Substitutions in a minibinder against cytochrome c oxidase subunit 5A

A tyrosine on a helix, with acidic side chains nearby, marked the site on mitochondrial cytochrome c oxidase subunit 5A where an 80-residue helical minibinder was modelled. The structures were computed, and the effect of each substitution was inferred from them rather than measured.

The target sequence was: FGLLTFWLSSTLNVLCLTVALASRWYSHGREETDEEFDARWVTYFNKPDIDAWELRKGMNTLIGYDLVPEPKILDAALRACRRLNDLASAIRILEAVKDKAGPHKDIYPYVIQELRPTLDELGISTPEELGLDKL

The starting binder sequence was: SAEELLAFLRSLERYRRFLRRRLRDPREKRAAVLRRAGGGSPEAQAEIARYEQLMAMAAKILADIDEEEAERIEEYLRSQ

Computed backbone of the complex, before any changes:
Amino acid sequence: FGLLTFWLSSTLNVLCLTVALASRWYSHGREETDEEFDARWVTYFNKPDIDAWELRKGMNTLIGYDLVPEPKILDAALRACRRLNDLASAIRILEAVKDKAGPHKDIYPYVIQELRPTLDELGISTPEELGLDKL
Amino acid sequence: SAEELLAFLRSLERYRRFLRRRLRDPREKRAAVLRRAGGGSPEAQAEIARYEQLMAMAAKILADIDEEEAERIEEYLRSQ
């Protein structure tokens, strides 16, 4: 019991350390911290005179990363959609979060819950509220 | 195989990084409400409750991920 449990525990510790290091490398590049990444994207979407081309380009680039975008980034992007009166882009952002959640289906409802004050303030309906998830 | 397990573990870590911040950030925002308002008004109480609900949801998802990881590692070790 003790020797087997110790061996299993040691193996799990090594695997956890290896995964943590590898995950940092795959998250969004090499030298940028998560906080720096988020701030760069918040600044991008908060540009007061962002145009439709810049919004779409930023969204496409953001959606291309293999990560669930932080709610603060999503907040900025949704506000940009509102400034451009672009509901279709707002819906696309929310659908992308659903896709990025992958097998962890509870992540999308969490993100919607965190964004609820923003969605209500901006008058943005979710795909579910529009009935698009039933198709 | 060990290769498949490592790929799976890498995928879980991306979600853990996201979810850990979902515990930290609402905790900081809740603390800010308490400093500003002391939690006495109905509006402050509702805001605090919202952050507590978000933390509870994130904690549940993290616990589910931890369980899934443990099950997958145990399955792999049994197959060796």

Each candidate carried one substitution and was compared with the parent, the best design up to that point.

The first candidate had isoleucine in place of Leu54, a residue of the binder's second helix that lay against target Tyr110, Gln113 and Glu114. Predicted affinity stood below that of the parent. Isoleucine kept only Tyr110, and the binder shifted on the target. Branching next to the backbone probably gave it the wrong shape to reach across all these neighbors.

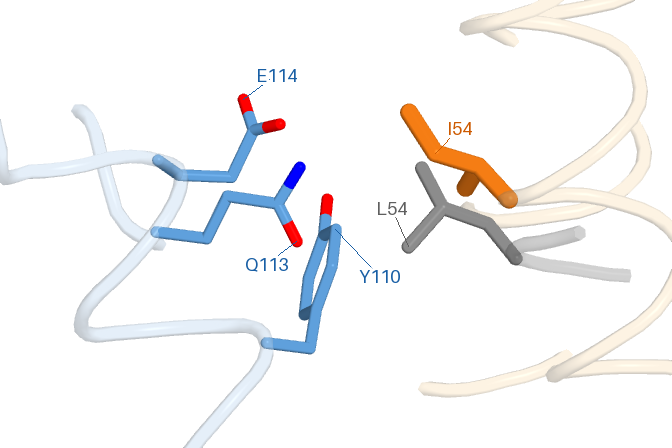
Isoleucine in place of binder Leu54 beside Tyr110, Gln113 and Glu114, with the old side chain gray, the new one orange and target residues blue. These views use one predicted model apiece and draw its polar contacts as dashes; some don't hold up in repeat predictions, and the text doesn't count them.

One turn along came glycine in place of Ala58, which only grazed target Tyr110. This produced weaker predicted binding. Glycine grazed the same ring, so the local contacts explained little, although its flexibility may have made the helix less stable.

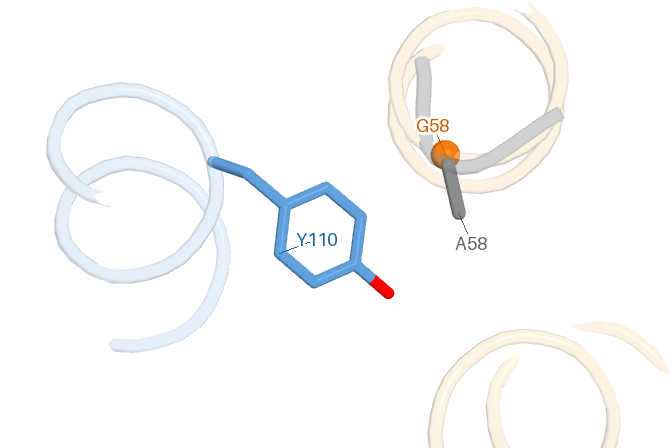
Glycine in place of binder Ala58, near target Tyr110.

Another candidate had phenylalanine in place of Leu54, the leucine spanning target Tyr110, Gln113 and Glu114. With this substitution, predicted binding was greatly weakened, and no reliable bound arrangement emerged. The rigid ring may have been too bulky. Together with the isoleucine result, this suggested that the position required a particular shape as well as hydrophobicity.

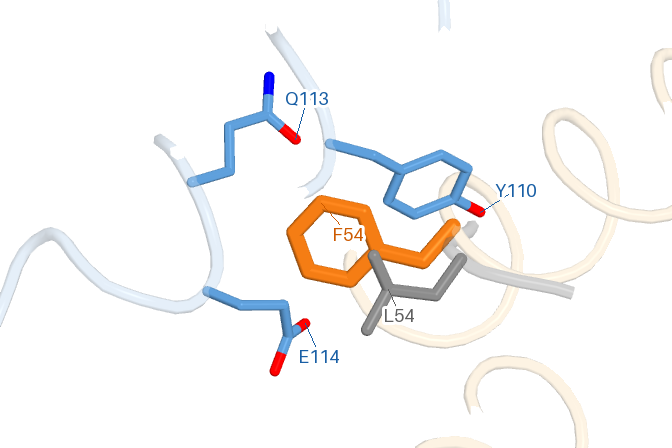
Phenylalanine in place of binder Leu54, with target Tyr110, Gln113 and Glu114.

On the first helix, aspartate was tried in place of Tyr15. The tyrosine touched target Val68, Ala101, His104 and Ile107 and hydrogen-bonded to the backbone of Lys100 and Ala101. For predicted binding, the substitution was inconsequential. Aspartate retained only Ile107, but binder Phe18 and Leu19 gained contacts with that residue, and Phe18 also met target Tyr110, which may have compensated. The parent was retained.

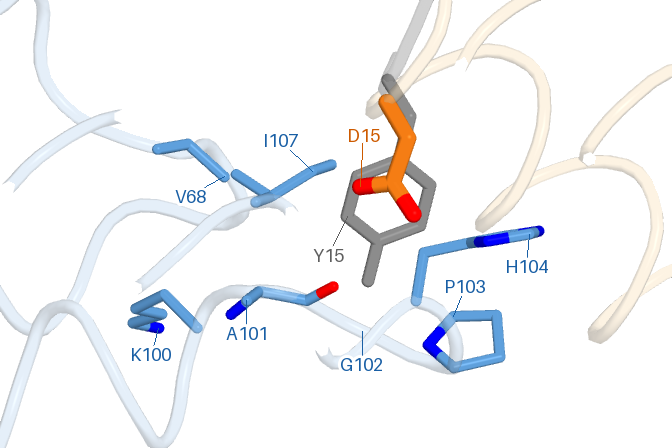
Aspartate in place of binder Tyr15, among target residues including Val68, Lys100, Ala101, His104 and Ile107.

Next came phenylalanine in place of Arg50, a second-helix residue that hydrogen-bonded to the backbone of target Glu114 and rested on Pro117. This variant was predicted to bind far better and became the parent. The ring lay against both Glu114 and Pro117. Aromatic faces pair well with proline rings, and this packing probably outweighed the lost hydrogen bond. Binder Leu9, Arg10 and Glu13 lost contacts with target Val19 and Ser23, but the same losses had accompanied worse and unchanged outcomes, so they explained little.

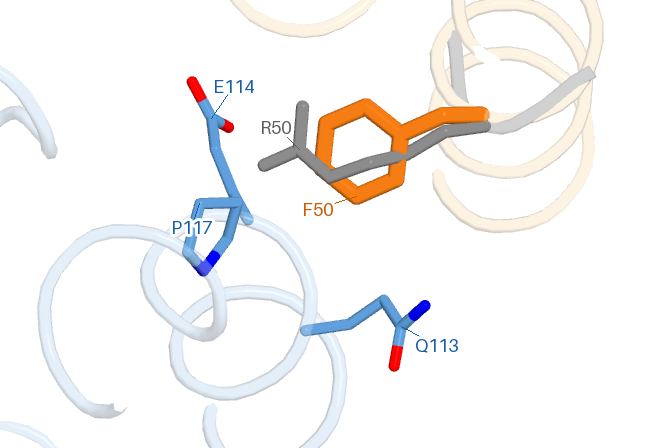
Phenylalanine in place of binder Arg50, with target Gln113, Glu114 and Pro117.

The Phe50 parent then received tyrosine in place of Ile61, which sat against target Asp106 and Ile107. Predicted affinity stood far below that of the parent. Tyrosine touched Asp106 and Tyr110 but not Ile107. Binder Gln53 also lost its hydrogen bond to target Gln113, and binder Ile65 its contact with His104. The larger ring seemed to have disturbed the seating of the second helix.

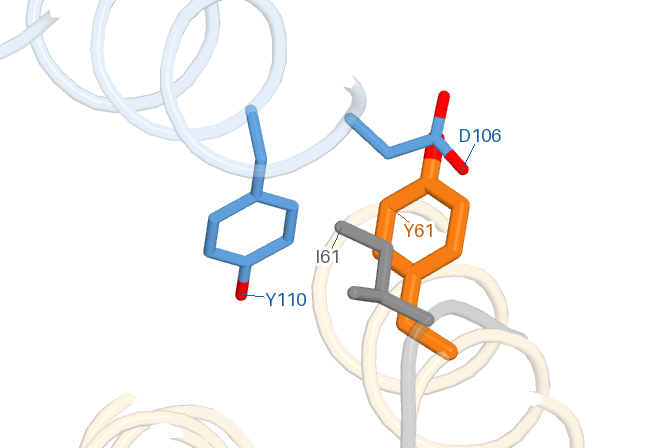
Tyrosine in place of binder Ile61 near target Asp106 and Tyr110, with the old binder laid onto the new pose.

The following candidate had methionine in place of Arg17, a first-helix residue that formed a salt bridge with target Asp34. The result was much weaker predicted binding. The uncharged methionine scarcely reached Asp34. Loss of the bridge may have contributed, although one substitution could not establish that the charge itself was needed.

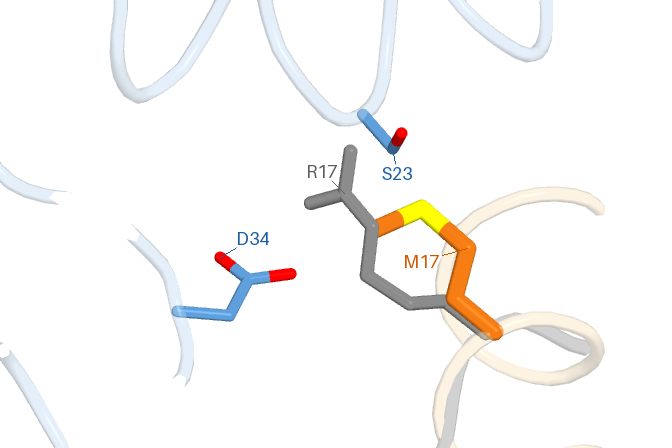
Methionine in place of binder Arg17 near target Ser23 and Asp34, with the old binder laid onto the new pose.

A turn farther on, aspartate was put in place of Arg21, which formed salt bridges with target Asp38 and Glu70. Predicted binding was severely weakened, and the binder could not be placed with confidence. A short, negative side chain could not maintain those bridges and was probably repelled by the same carboxylates.

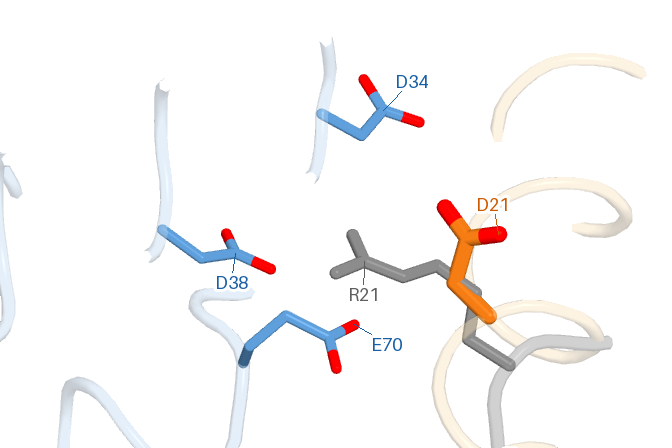
Aspartate in place of binder Arg21 near target Asp34, Asp38 and Glu70, with the variant laid onto the earlier design's pose.

Serine was then tried in place of Phe50, the ring lying on target Glu114 and Pro117. For predicted binding, this was very harmful. Serine made no consistent contact with the target, presumably because it was too small to cover the patch.

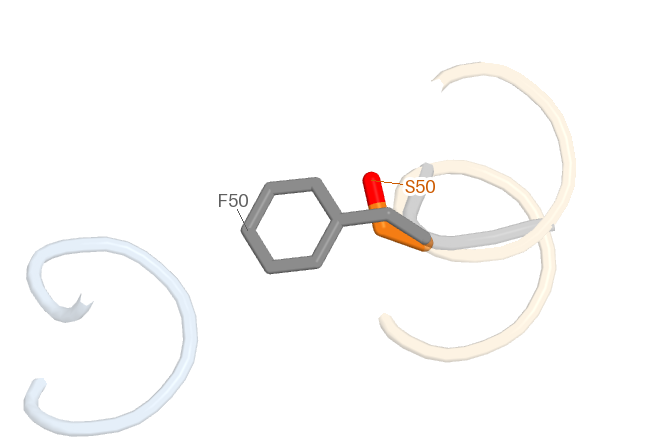
Serine in place of binder Phe50, with the old binder laid onto the new pose and no target residue close enough to be drawn.

The next candidate had histidine in place of Pro26, a first-helix residue that just brushed target Tyr110. This variant was predicted to bind better and became the parent, carrying Phe50 with it. Histidine hydrogen-bonded to Tyr110 and lay against Glu114. Elsewhere, binder Leu19 met Tyr110 and binder Lys60 formed a salt bridge with Asp106. The imidazole's reach and polar nitrogens probably suited this edge of the site, and removing proline may also have eased the helix.

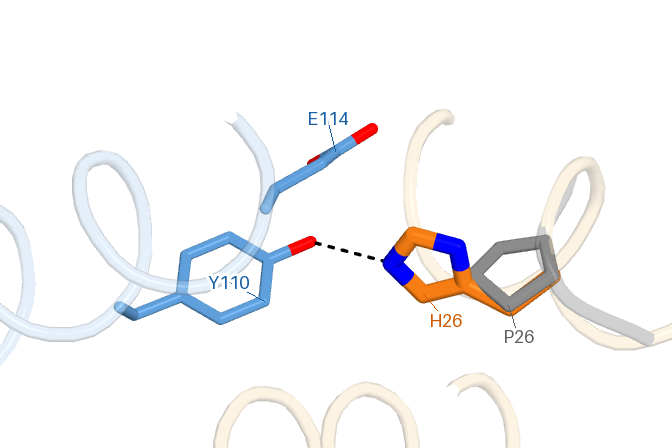
Histidine in place of binder Pro26 beside target Tyr110 and Glu114, with the old binder laid onto the new pose.

The parent with Phe50 and His26 received leucine in place of Arg17, which now touched target Tyr26 as well as bridging to Asp34. Predicted affinity stood about level with that of the parent, which was retained. Leucine only skimmed target Arg24, the binder shifted, and binder Arg10 picked up a contact with target Val19. The salt bridge was thus dispensable in this setting. The contacts did not explain why methionine had fared so much worse, and the two substitutions had been made in different parents.

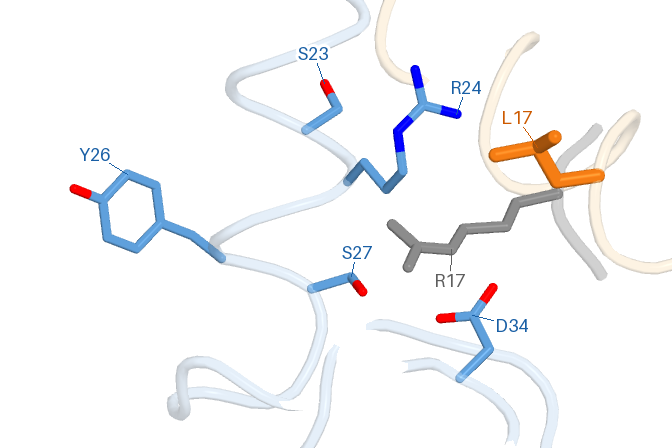
Leucine in place of binder Arg17, near target Ser23, Arg24, Tyr26, Ser27 and Asp34.

Early in the first helix, asparagine was put in place of Leu9, which by then had no persistent contact with the target. This left predicted binding essentially unaltered, and it was not carried forward. Asparagine made no lasting contact either, so the change in polarity probably had little to act on.

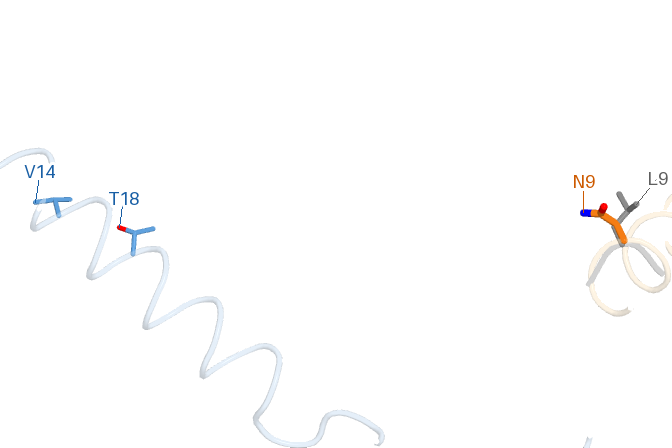
Asparagine in place of binder Leu9, with target Val14 and Thr18.

Another candidate had isoleucine in place of Arg22. This first-helix arginine formed salt bridges with target Glu70 and Glu114 and lay against Pro71 and Tyr110. On its replacement, predicted binding was sharply weakened, and no dependable model of the complex was obtained. Isoleucine offered neither the positive charge nor the reach of arginine, and either loss could have been responsible.

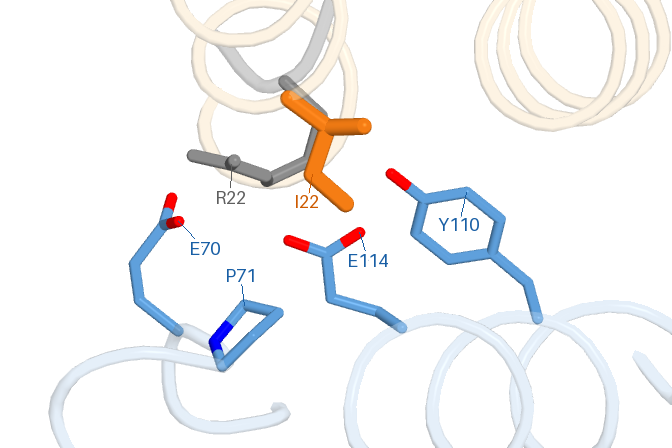
Isoleucine in place of binder Arg22, with target Glu70, Pro71, Tyr110 and Glu114.

On the second helix, lysine was tried in place of Asp64, whose negative charge lay close to that of target Asp106. For predicted binding, the substitution made little difference, and the parent stayed. Lys64 formed a salt bridge with Asp106, but binder Lys60 lost its own. One lysine had apparently taken over from the other without a net gain.

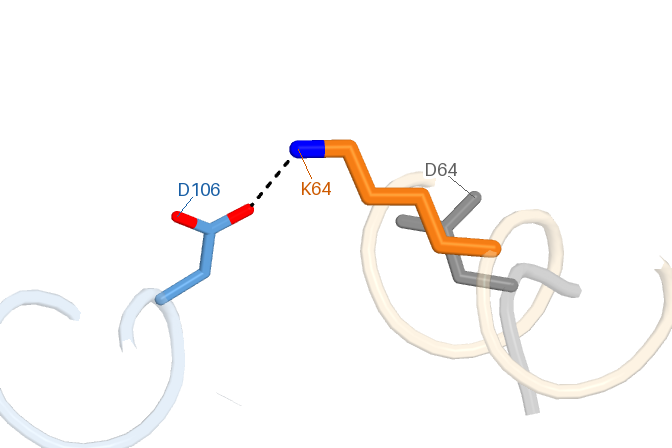
Lysine in place of binder Asp64, beside target Asp106.

Near the binder's amino terminus came alanine in place of Leu6, which touched target Leu21. This variant was predicted to bind about as well as the parent and was set aside. Alanine had no stable contact with the target, suggesting that this outlying hydrophobic pairing contributed little.

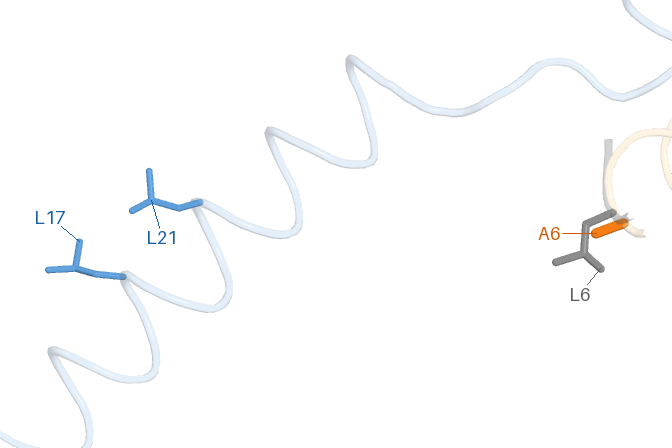
Alanine in place of binder Leu6, with target Leu17 and Leu21.

A further candidate had asparagine in place of Phe50, which covered target Glu114 and Pro117. Predicted affinity stood below that of the parent. Asparagine made only glancing contact with Gln113, while binder Gln53 and Ile61 lost packing against target Gln113 and Tyr110, respectively. Like serine, it probably lacked the broad nonpolar face that suited this patch.

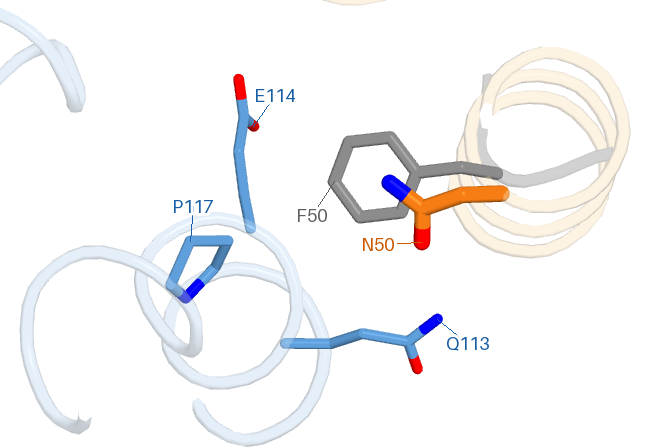
Asparagine in place of binder Phe50, with target Gln113, Glu114 and Pro117.

The best design overall therefore had phenylalanine in place of Arg50 and histidine in place of Pro26. Its interface was modelled with confidence, and its predicted binding was far better than that of the starting design.

Its sequence was: SAEELLAFLRSLERYRRFLRRRLRDHREKRAAVLRRAGGGSPEAQAEIAFYEQLMAMAAKILADIDEEEAERIEEYLRSQ

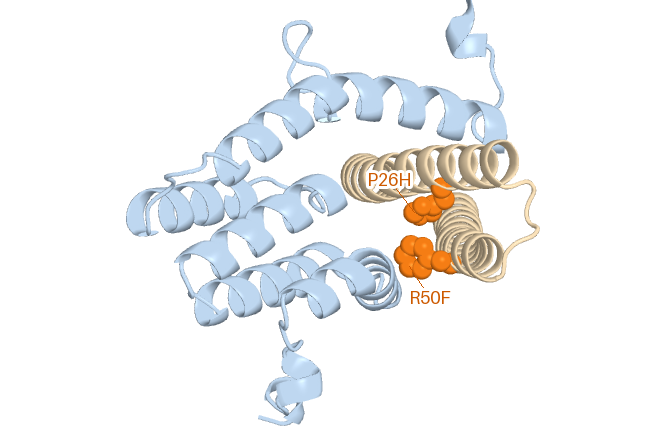
The final complex, with the target pale blue, the binder pale orange and the side chains that differ from the start as orange spheres.

The predictions favored a binder that surrounded target Tyr110 with well-fitted side chains and answered the neighboring acids with positive charge. Arginines at binder positions 21 and 22 together engaged target Glu35, Asp38, Glu70 and Glu114, and neither aspartate at 21 nor isoleucine at 22 was tolerated. Binder position 50 did best with an aromatic ring over target Glu114 and Pro117, and poorly with small polar residues. Histidine at binder position 26 supplied a hydrogen bond to Tyr110.

Along the binder's second helix, the predictions favored leucine at 54, alanine at 58 and isoleucine at 61, and argued against aromatic rings at 54 or 61, isoleucine at 54 and glycine at 58. Binder positions 6, 9, 15 and 64 accepted the substitutions tried, while position 17 accepted leucine in one parent but not methionine in another. Contacts alone were an uncertain guide, since binder Tyr15 touched a broad stretch of the target yet could be replaced at little predicted cost.